# Editing a minibinder against a Spirosoma lipocalin-like protein

A tyrosine, perched on a loop beside a pair of leucines, marks the binding site on our target, a lipocalin-like domain-containing protein from Spirosoma. All structures and outcomes here are computed predictions, with no experiment behind them.

Target sequence: MTNMTGARVLPWALLLAMPLWFGSCRKEADSAVTPSLLEGTWRIAGLRSEPGADLLYTGEEITDLIAYLDTLSDGSGTDIITCLTSTTVTFNSNKRVIIKEAPTCTLYAYDLIGIAENSTWKLEGNKLTLSSNLQSRVYDVARTDSTLTLVRSAEEDYGNGPKTYTTTIKMKK

Starting binder, 79 residues: QLNDIIEFIQFVLIVYALAEEFYEESKKKGKEPDKEDFEKFAKEKIDKSEKKDKYDPEILNDVKDLMLKIFENFLKYQQ

This is the structural model for those sequences.
């Protein structure tokens, strides 16, 4: 049982995990990400929220969203996970963002990372701006060998007052 | 419009919860659950909830196909 009001979780799970994890990847993560390192086609491999988000307003804080989908009791979550992880995001050299679903999965005809039709990307250091006619979002970007992470924090209120939630999208080739 | 992937996952989970409720009500009434009745049920439930500001009618129309596909996916596992 993990609980954010307990002394065991709050003091440092985020801080200790982040520095250690960044230590193994920071050589590339601390330097500017060049456009050629971002360009290409990526698949979603992980999706996390810190702190956990009470997405259903039940008091249950969800940290690993893909793992949570896998817990849906009848196996239906696996179909959603498959559609999510088979969707590709391409950062084209002409600065366009192209999102393609697997042919058998048309659930996600949207911008899964905050971008709709005519989406573009702009990279300034490790700041990736994704823009569309609807909105613009900025992510902290880091690349390791075959993975790409996009990190963004936002204030949200899931019924327990406003809090800052940090979303990490992990992608793989 | 669902504007990021967390909002997308939240919507999926909300629709599954509504589908479960609708399915149980349909069973109690001896009715086969169908998409048009589910759509009406879901829109009414959202409109009467604290979620109505997040999922106004224009947004729900934009994501209608997604909602119904999630419902169909739920039904596939109910036998």

Each round edits the binder and compares it with the current lead, initially this starting design.

## Round 1

What do N3K, in the opening loop, and N73Q, in helix 3, do?

Prediction: Binding is weaker. Lys3 keeps a backbone hydrogen bond to target Arg137 but loses the bond to Gln135. The longer Gln73 bonds to target Asp79, while the binder repositions and its Lys76 loses a salt bridge to that aspartate.

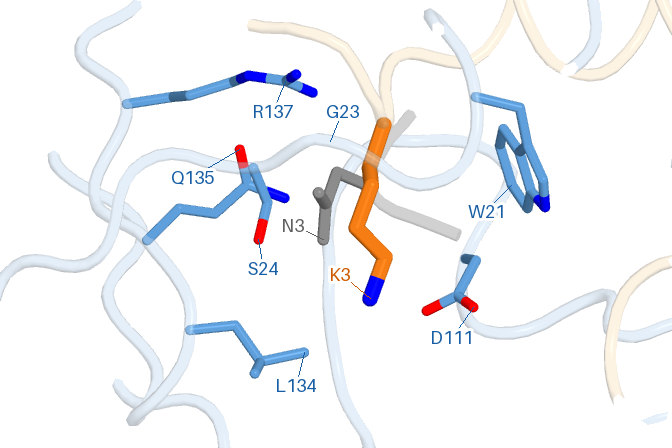
N3K near target Gln135 and Arg137, with the old side chain gray, the new one orange and target residues blue. Each close-up shows one of several predicted models, with close polar atoms joined by dashes; the text goes by what most predictions agree on, which may be fewer bonds.

## Round 2

How does Q1E, at the N-terminus, fare with I5F, in helix 1?

Prediction: The variant ranks lower. Position 1 contributes little either way. Phe5 still meets target Leu47 and Ile169 but gives up Leu84 and the backbone bond with Leu112. A rigid ring may fit this hydrophobic patch poorly.

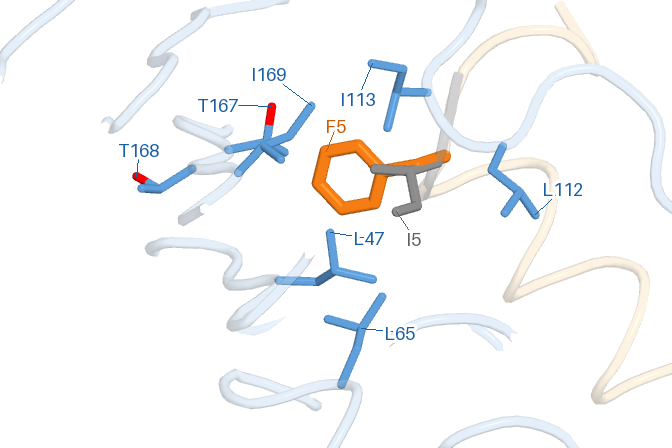
I5F among target Leu47, Leu112, Ile113 and Ile169.

## Round 3

What about the loop edit K51F with Y77H in helix 3?

Prediction: Binding is improved, and both edits carry forward. Lys51 lay against target Tyr57; Phe51 also reaches Leu56, a plausible hydrophobic match. The smaller His77 retains the hydrogen bond to target Asp79 and adds one to the Asp74 backbone. Either edit could explain the gain.

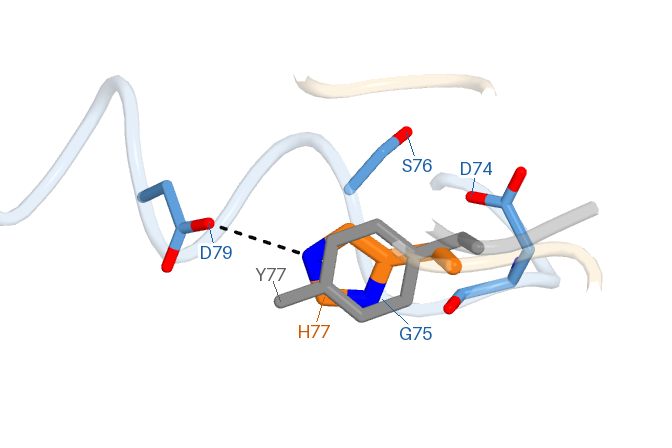
Y77H beside target Asp74, Gly75, Ser76 and Asp79.

## Round 4

What happens when N3K accompanies I6Y in helix 1?

Prediction: Binding is essentially unchanged, so the lead stays. Lys3 adds a salt bridge to target Glu156. Tyr6 trades contact with target Leu47 for a hydrogen bond to the Arg48 backbone. The binder resettles and its Ile5 loses the backbone bond, perhaps offsetting these gains.

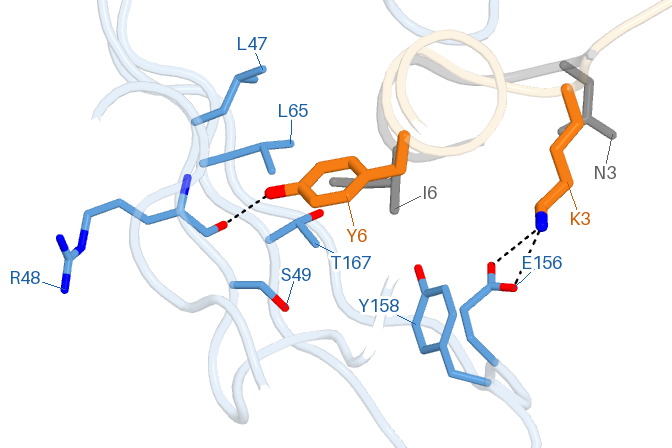
I6Y and N3K with target Leu47, Arg48, Leu65 and Glu156.

## Round 5

How do the loop edits D4E and E50L compare?

Prediction: They rank about level with the current lead and are not kept. Asp4 sat near the like charge of target Glu156, whereas the longer Glu4 pairs with Arg152. Leu50 rests against target Tyr57, as Glu50 did. The new salt bridge brings no evident advantage.

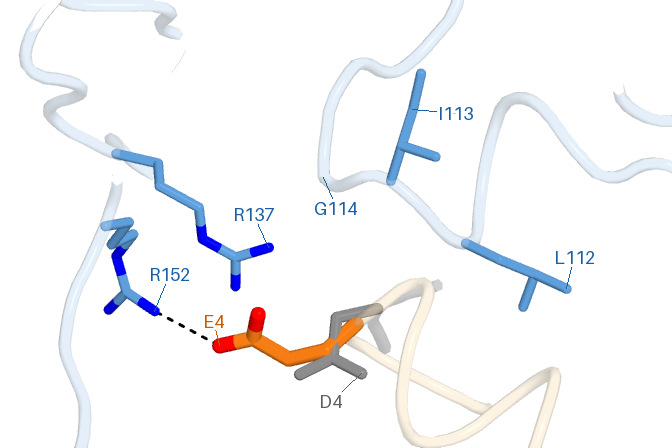
D4E near target Arg137 and Arg152.

## Round 6

What follows from D4L with neighboring I5V?

Prediction: Expect a weaker binder. Leu4 removes the charge near target Glu156 but only grazes the surface. The shorter Val5 keeps its hydrophobic partners, target Leu47, Leu112 and Ile113, but its backbone bond disappears, as does binder Asn3's. The opening segment may be less well anchored.

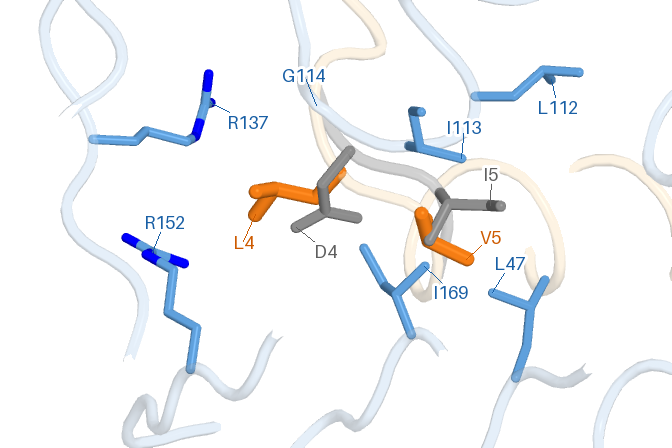
I5V and D4L near target Leu47, Leu112, Ile113 and Arg137.

## Round 7

How does D4N fare with F8W in helix 1?

Prediction: Binding is stronger, and this becomes the current lead. Neutral Asn4 hydrogen-bonds to target Glu156, which Asp4 probably repelled. Trp8 sets a larger ring against the same target Ile80, Leu84 and Leu112. The binder shifts, bringing its Ile6 and Glu7 against target Tyr158. Neither edit is tested alone.

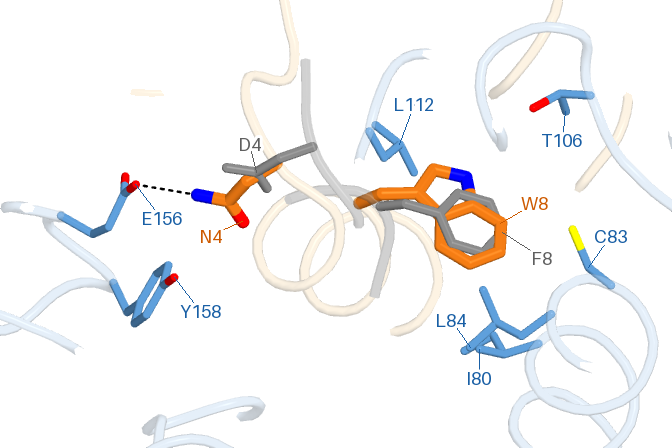
F8W and D4N with target Ile80, Leu84, Leu112 and Glu156.

## Round 8

What does N3K do alongside the loop edit E50P?

Prediction: Binding is reduced. Lys3 merely preserves the backbone bond to target Arg137. Pro50 touches target Tyr57, which Glu50 no longer does in the lead, but binder Ile9 and Gln10 lose some contacts. Proline's restricted backbone may disturb the fit.

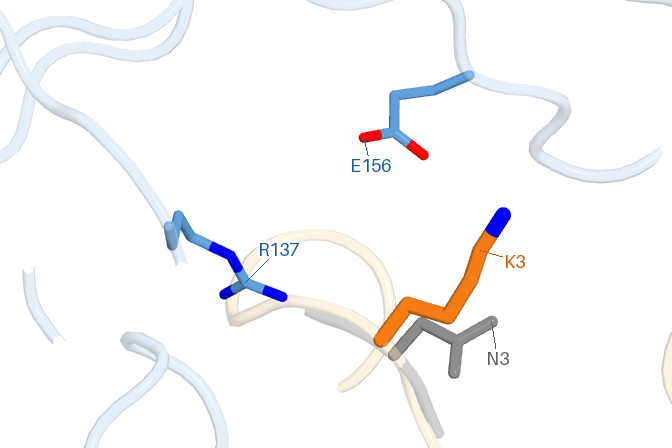
N3K near target Arg137 and Glu156.

## Round 9

What comes of F51R, in the loop, with D62K in helix 3?

Prediction: This pair ranks lower. Like Phe51, Arg51 lies against target Tyr57, and it adds a hydrogen bond to the Leu56 backbone. Position 62 stays clear of the target. Binder Gln10 and Leu13 each lose packing, possibly outweighing the new bond.

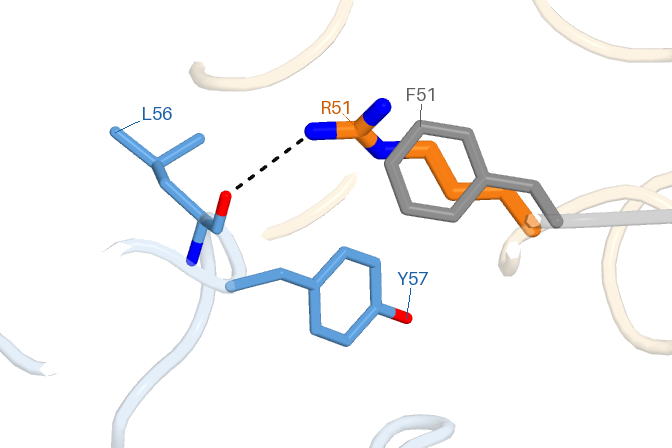
F51R beside target Leu56 and Tyr57.

## Round 10

And N3K with A17E in helix 1?

Prediction: The ranking holds about steady, and the lead remains. Position 3 bonds to target Arg137 through backbone, which either residue can supply. Neither Ala17 nor Glu17 makes lasting contact with the target.

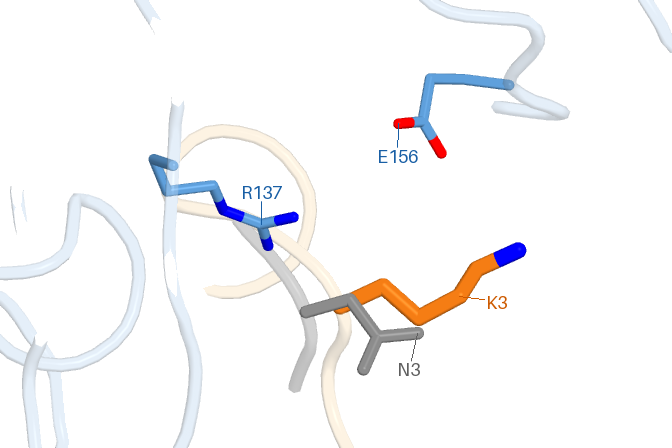
N3K with target Arg137 and Glu156.

## Round 11

How do I5L and E7K, both in helix 1, perform?

Prediction: Binding is about the same, so neither is adopted. Lys7 replaces a like-charge approach to target Glu156 with a salt bridge, still touching Tyr158. Leu5 swaps target Leu84 for Ile169 and loses the backbone bond with Leu112. Gain and loss may cancel.

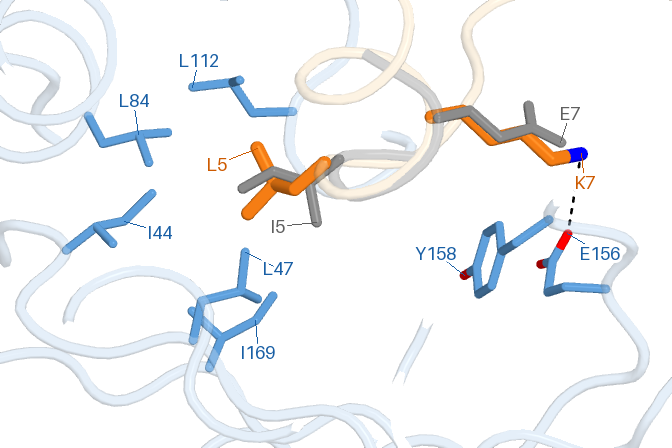
I5L and E7K with target Leu47, Leu112, Glu156 and Tyr158.

## Round 12

What if I5L is paired with I6Y?

Prediction: Binding weakens. Leu5 leaves target Leu47, and its backbone bond moves from Leu112 to Asp111. Tyr6 only brushes target Leu65 and Tyr158, where Ile6 packed, and binder Asn4 and Glu7 lose their contacts. Each edit appeared earlier in a neutral pair, so the combination may be what fits badly.

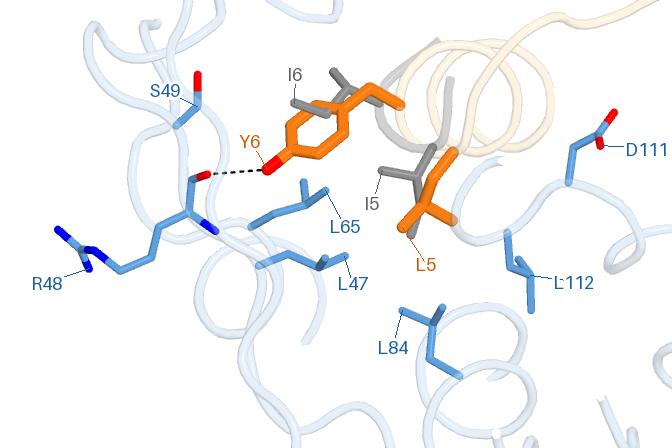
I5L and I6Y among target Leu47, Leu65, Leu84, Asp111 and Leu112.

## Round 13

What do the loop edits E50R and K54M bring?

Prediction: There is no clear change in rank, and the lead stands. Unlike Glu50, Arg50 reaches target Tyr57 and Tyr158 and bonds to the Asp157 backbone. Met54 forfeits Lys54's bond to that backbone, so one donor effectively replaces another.

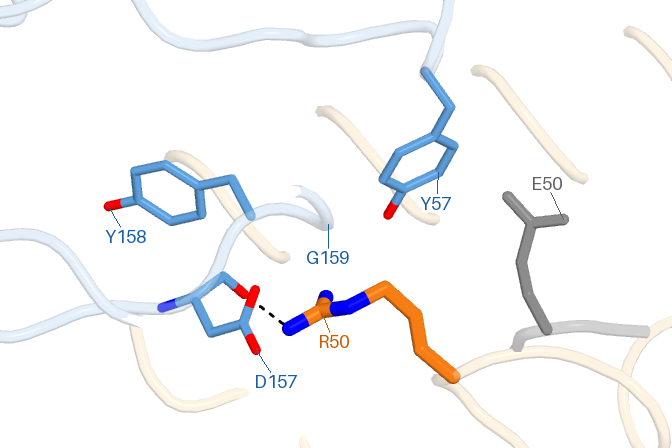
E50R near target Tyr57, Asp157 and Tyr158, with the old binder laid onto the new pose.

## Round 14

How does I14F, in helix 1, fare with the loop edit F51A?

Prediction: Binding is roughly unchanged; the edits are dropped. Ile14 and Phe51 both touched target Tyr57, and neither replacement reliably does. Those contacts appear dispensable, which cautions against crediting Phe51 for round 3.

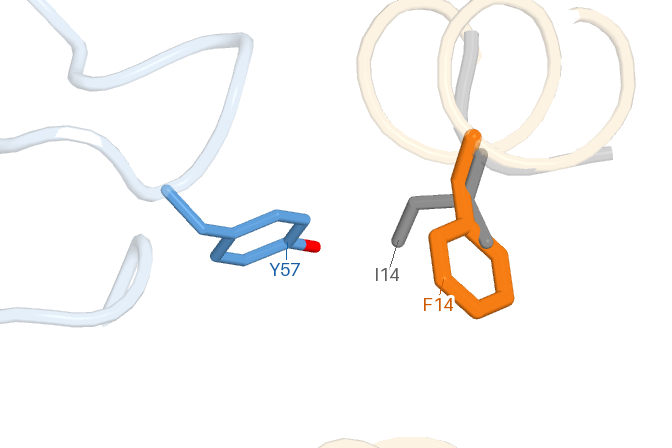
I14F near target Tyr57.

## Round 15

What results from Y16E in helix 1 and D62E in helix 3?

Prediction: Binding is far weaker, and the binder cannot be placed reliably. Tyr16 leaned on target Ser76 and hydrogen-bonded to Asp79, while Asp62 had no stable partner. Glu16 would remove the ring and put negative charge near target Asp74 and Asp79, a likely source of repulsion.

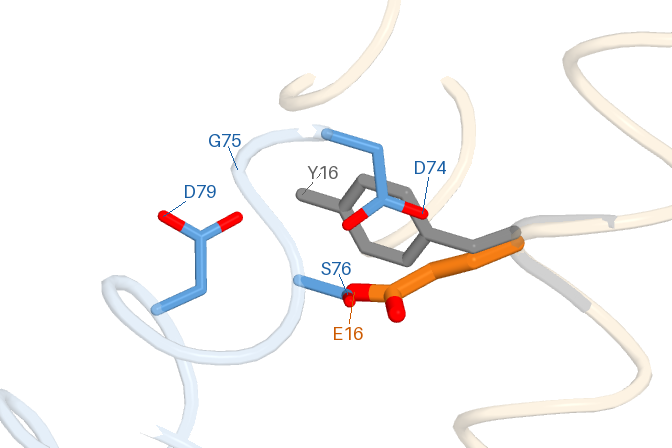
Y16E near target Asp74, Ser76 and Asp79, with the variant laid onto the earlier design's pose.

## Round 16

What about N4S, in the opening loop, with E7Q in helix 1?

Prediction: The variant ranks about equal and is set aside. Short Ser4 loses Asn4's hydrogen bond to target Glu156. Gln7 removes the like charge there, keeps touching target Tyr158 and bonds to the Asp157 backbone, perhaps compensating.

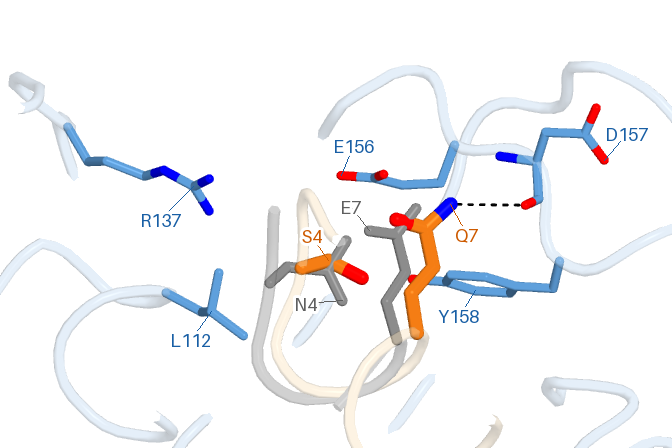
E7Q and N4S near target Glu156, Asp157 and Tyr158.

## Round 17

How does N4W fare with L66N in helix 3?

Prediction: Binding stays level, leaving the lead in place. Trp4 exchanges the bond to target Glu156 for one to Tyr158 and spreads across Arg137, Arg152 and Thr167. Asn66 bonds to the backbone of target Tyr108, where Leu66 had no firm contact. Binder Gln10 lets go of target Tyr57, which may offset the additions.

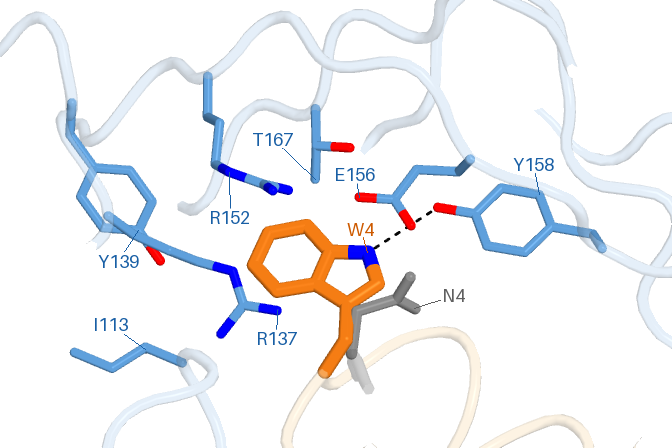
N4W among target Arg137, Arg152, Tyr158 and Thr167.

## Round 18

What happens with I14G and Y16E, both in helix 1?

Prediction: The variant ranks far lower, with no trustworthy placement. Gly14 removes the side chain that met target Tyr57 and may loosen the helix. Glu16 again replaces the hydrogen-bond donor to target Asp79 with a like charge. Shared with round 15, Y16E is the likeliest cause, though never tested alone.

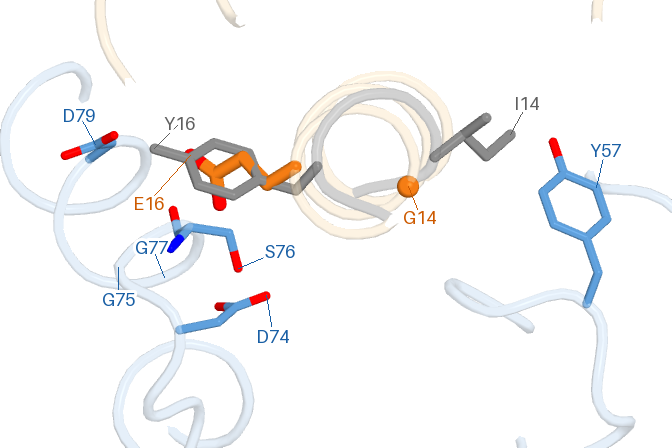
Y16E and I14G near target Tyr57, Ser76 and Asp79, with the variant laid onto the earlier design's pose.

## The final design

The best design is the round 7 lead, carrying D4N, F8W, K51F and Y77H. It ranks far higher than the start, with a confidently predicted interface.

Final sequence: QLNNIIEWIQFVLIVYALAEEFYEESKKKGKEPDKEDFEKFAKEKIDKSEFKDKYDPEILNDVKDLMLKIFENFLKHQQ

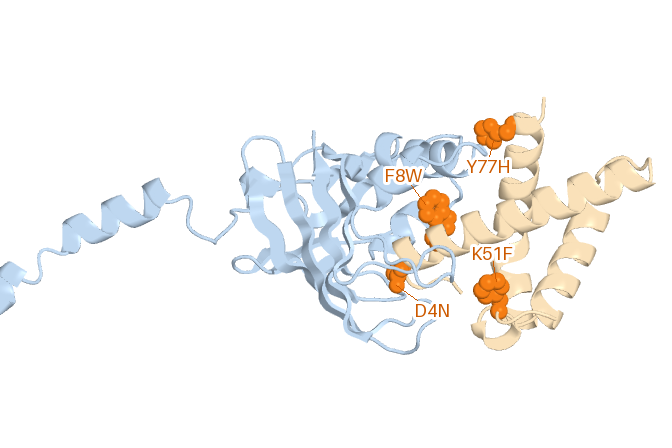
The final complex, with the target pale blue, the binder pale orange and side chains changed from the start as orange spheres.

## What this target wants

The predictions favor a hydrophobic face on binder helix 1. Ile5, Ile6, Trp8, Ile9, Val12 and Leu13 cover a target surface that includes Leu47, Leu55, Leu65, Ile80, Leu84 and Leu112. No replacement tried at positions 5 or 6 outranks isoleucine. Binder Gln10 adds hydrogen bonds to the target loops bearing Tyr57 and Tyr158.

Near target Asp79, the predictions favor rings that can donate hydrogen bonds, as binder Tyr16 and His77 do. Glutamate at position 16 is the clearest thing to avoid.

Near target Glu156, the lead uses neutral Asn4, though positions 4 and 7 tolerate varied side chains. Binder contacts from positions 14 and 51 seem optional, while designs carrying Pro50 or Arg51 rank lower. An added salt bridge or hydrogen bond is no guarantee of stronger predicted binding, especially when existing packing is lost.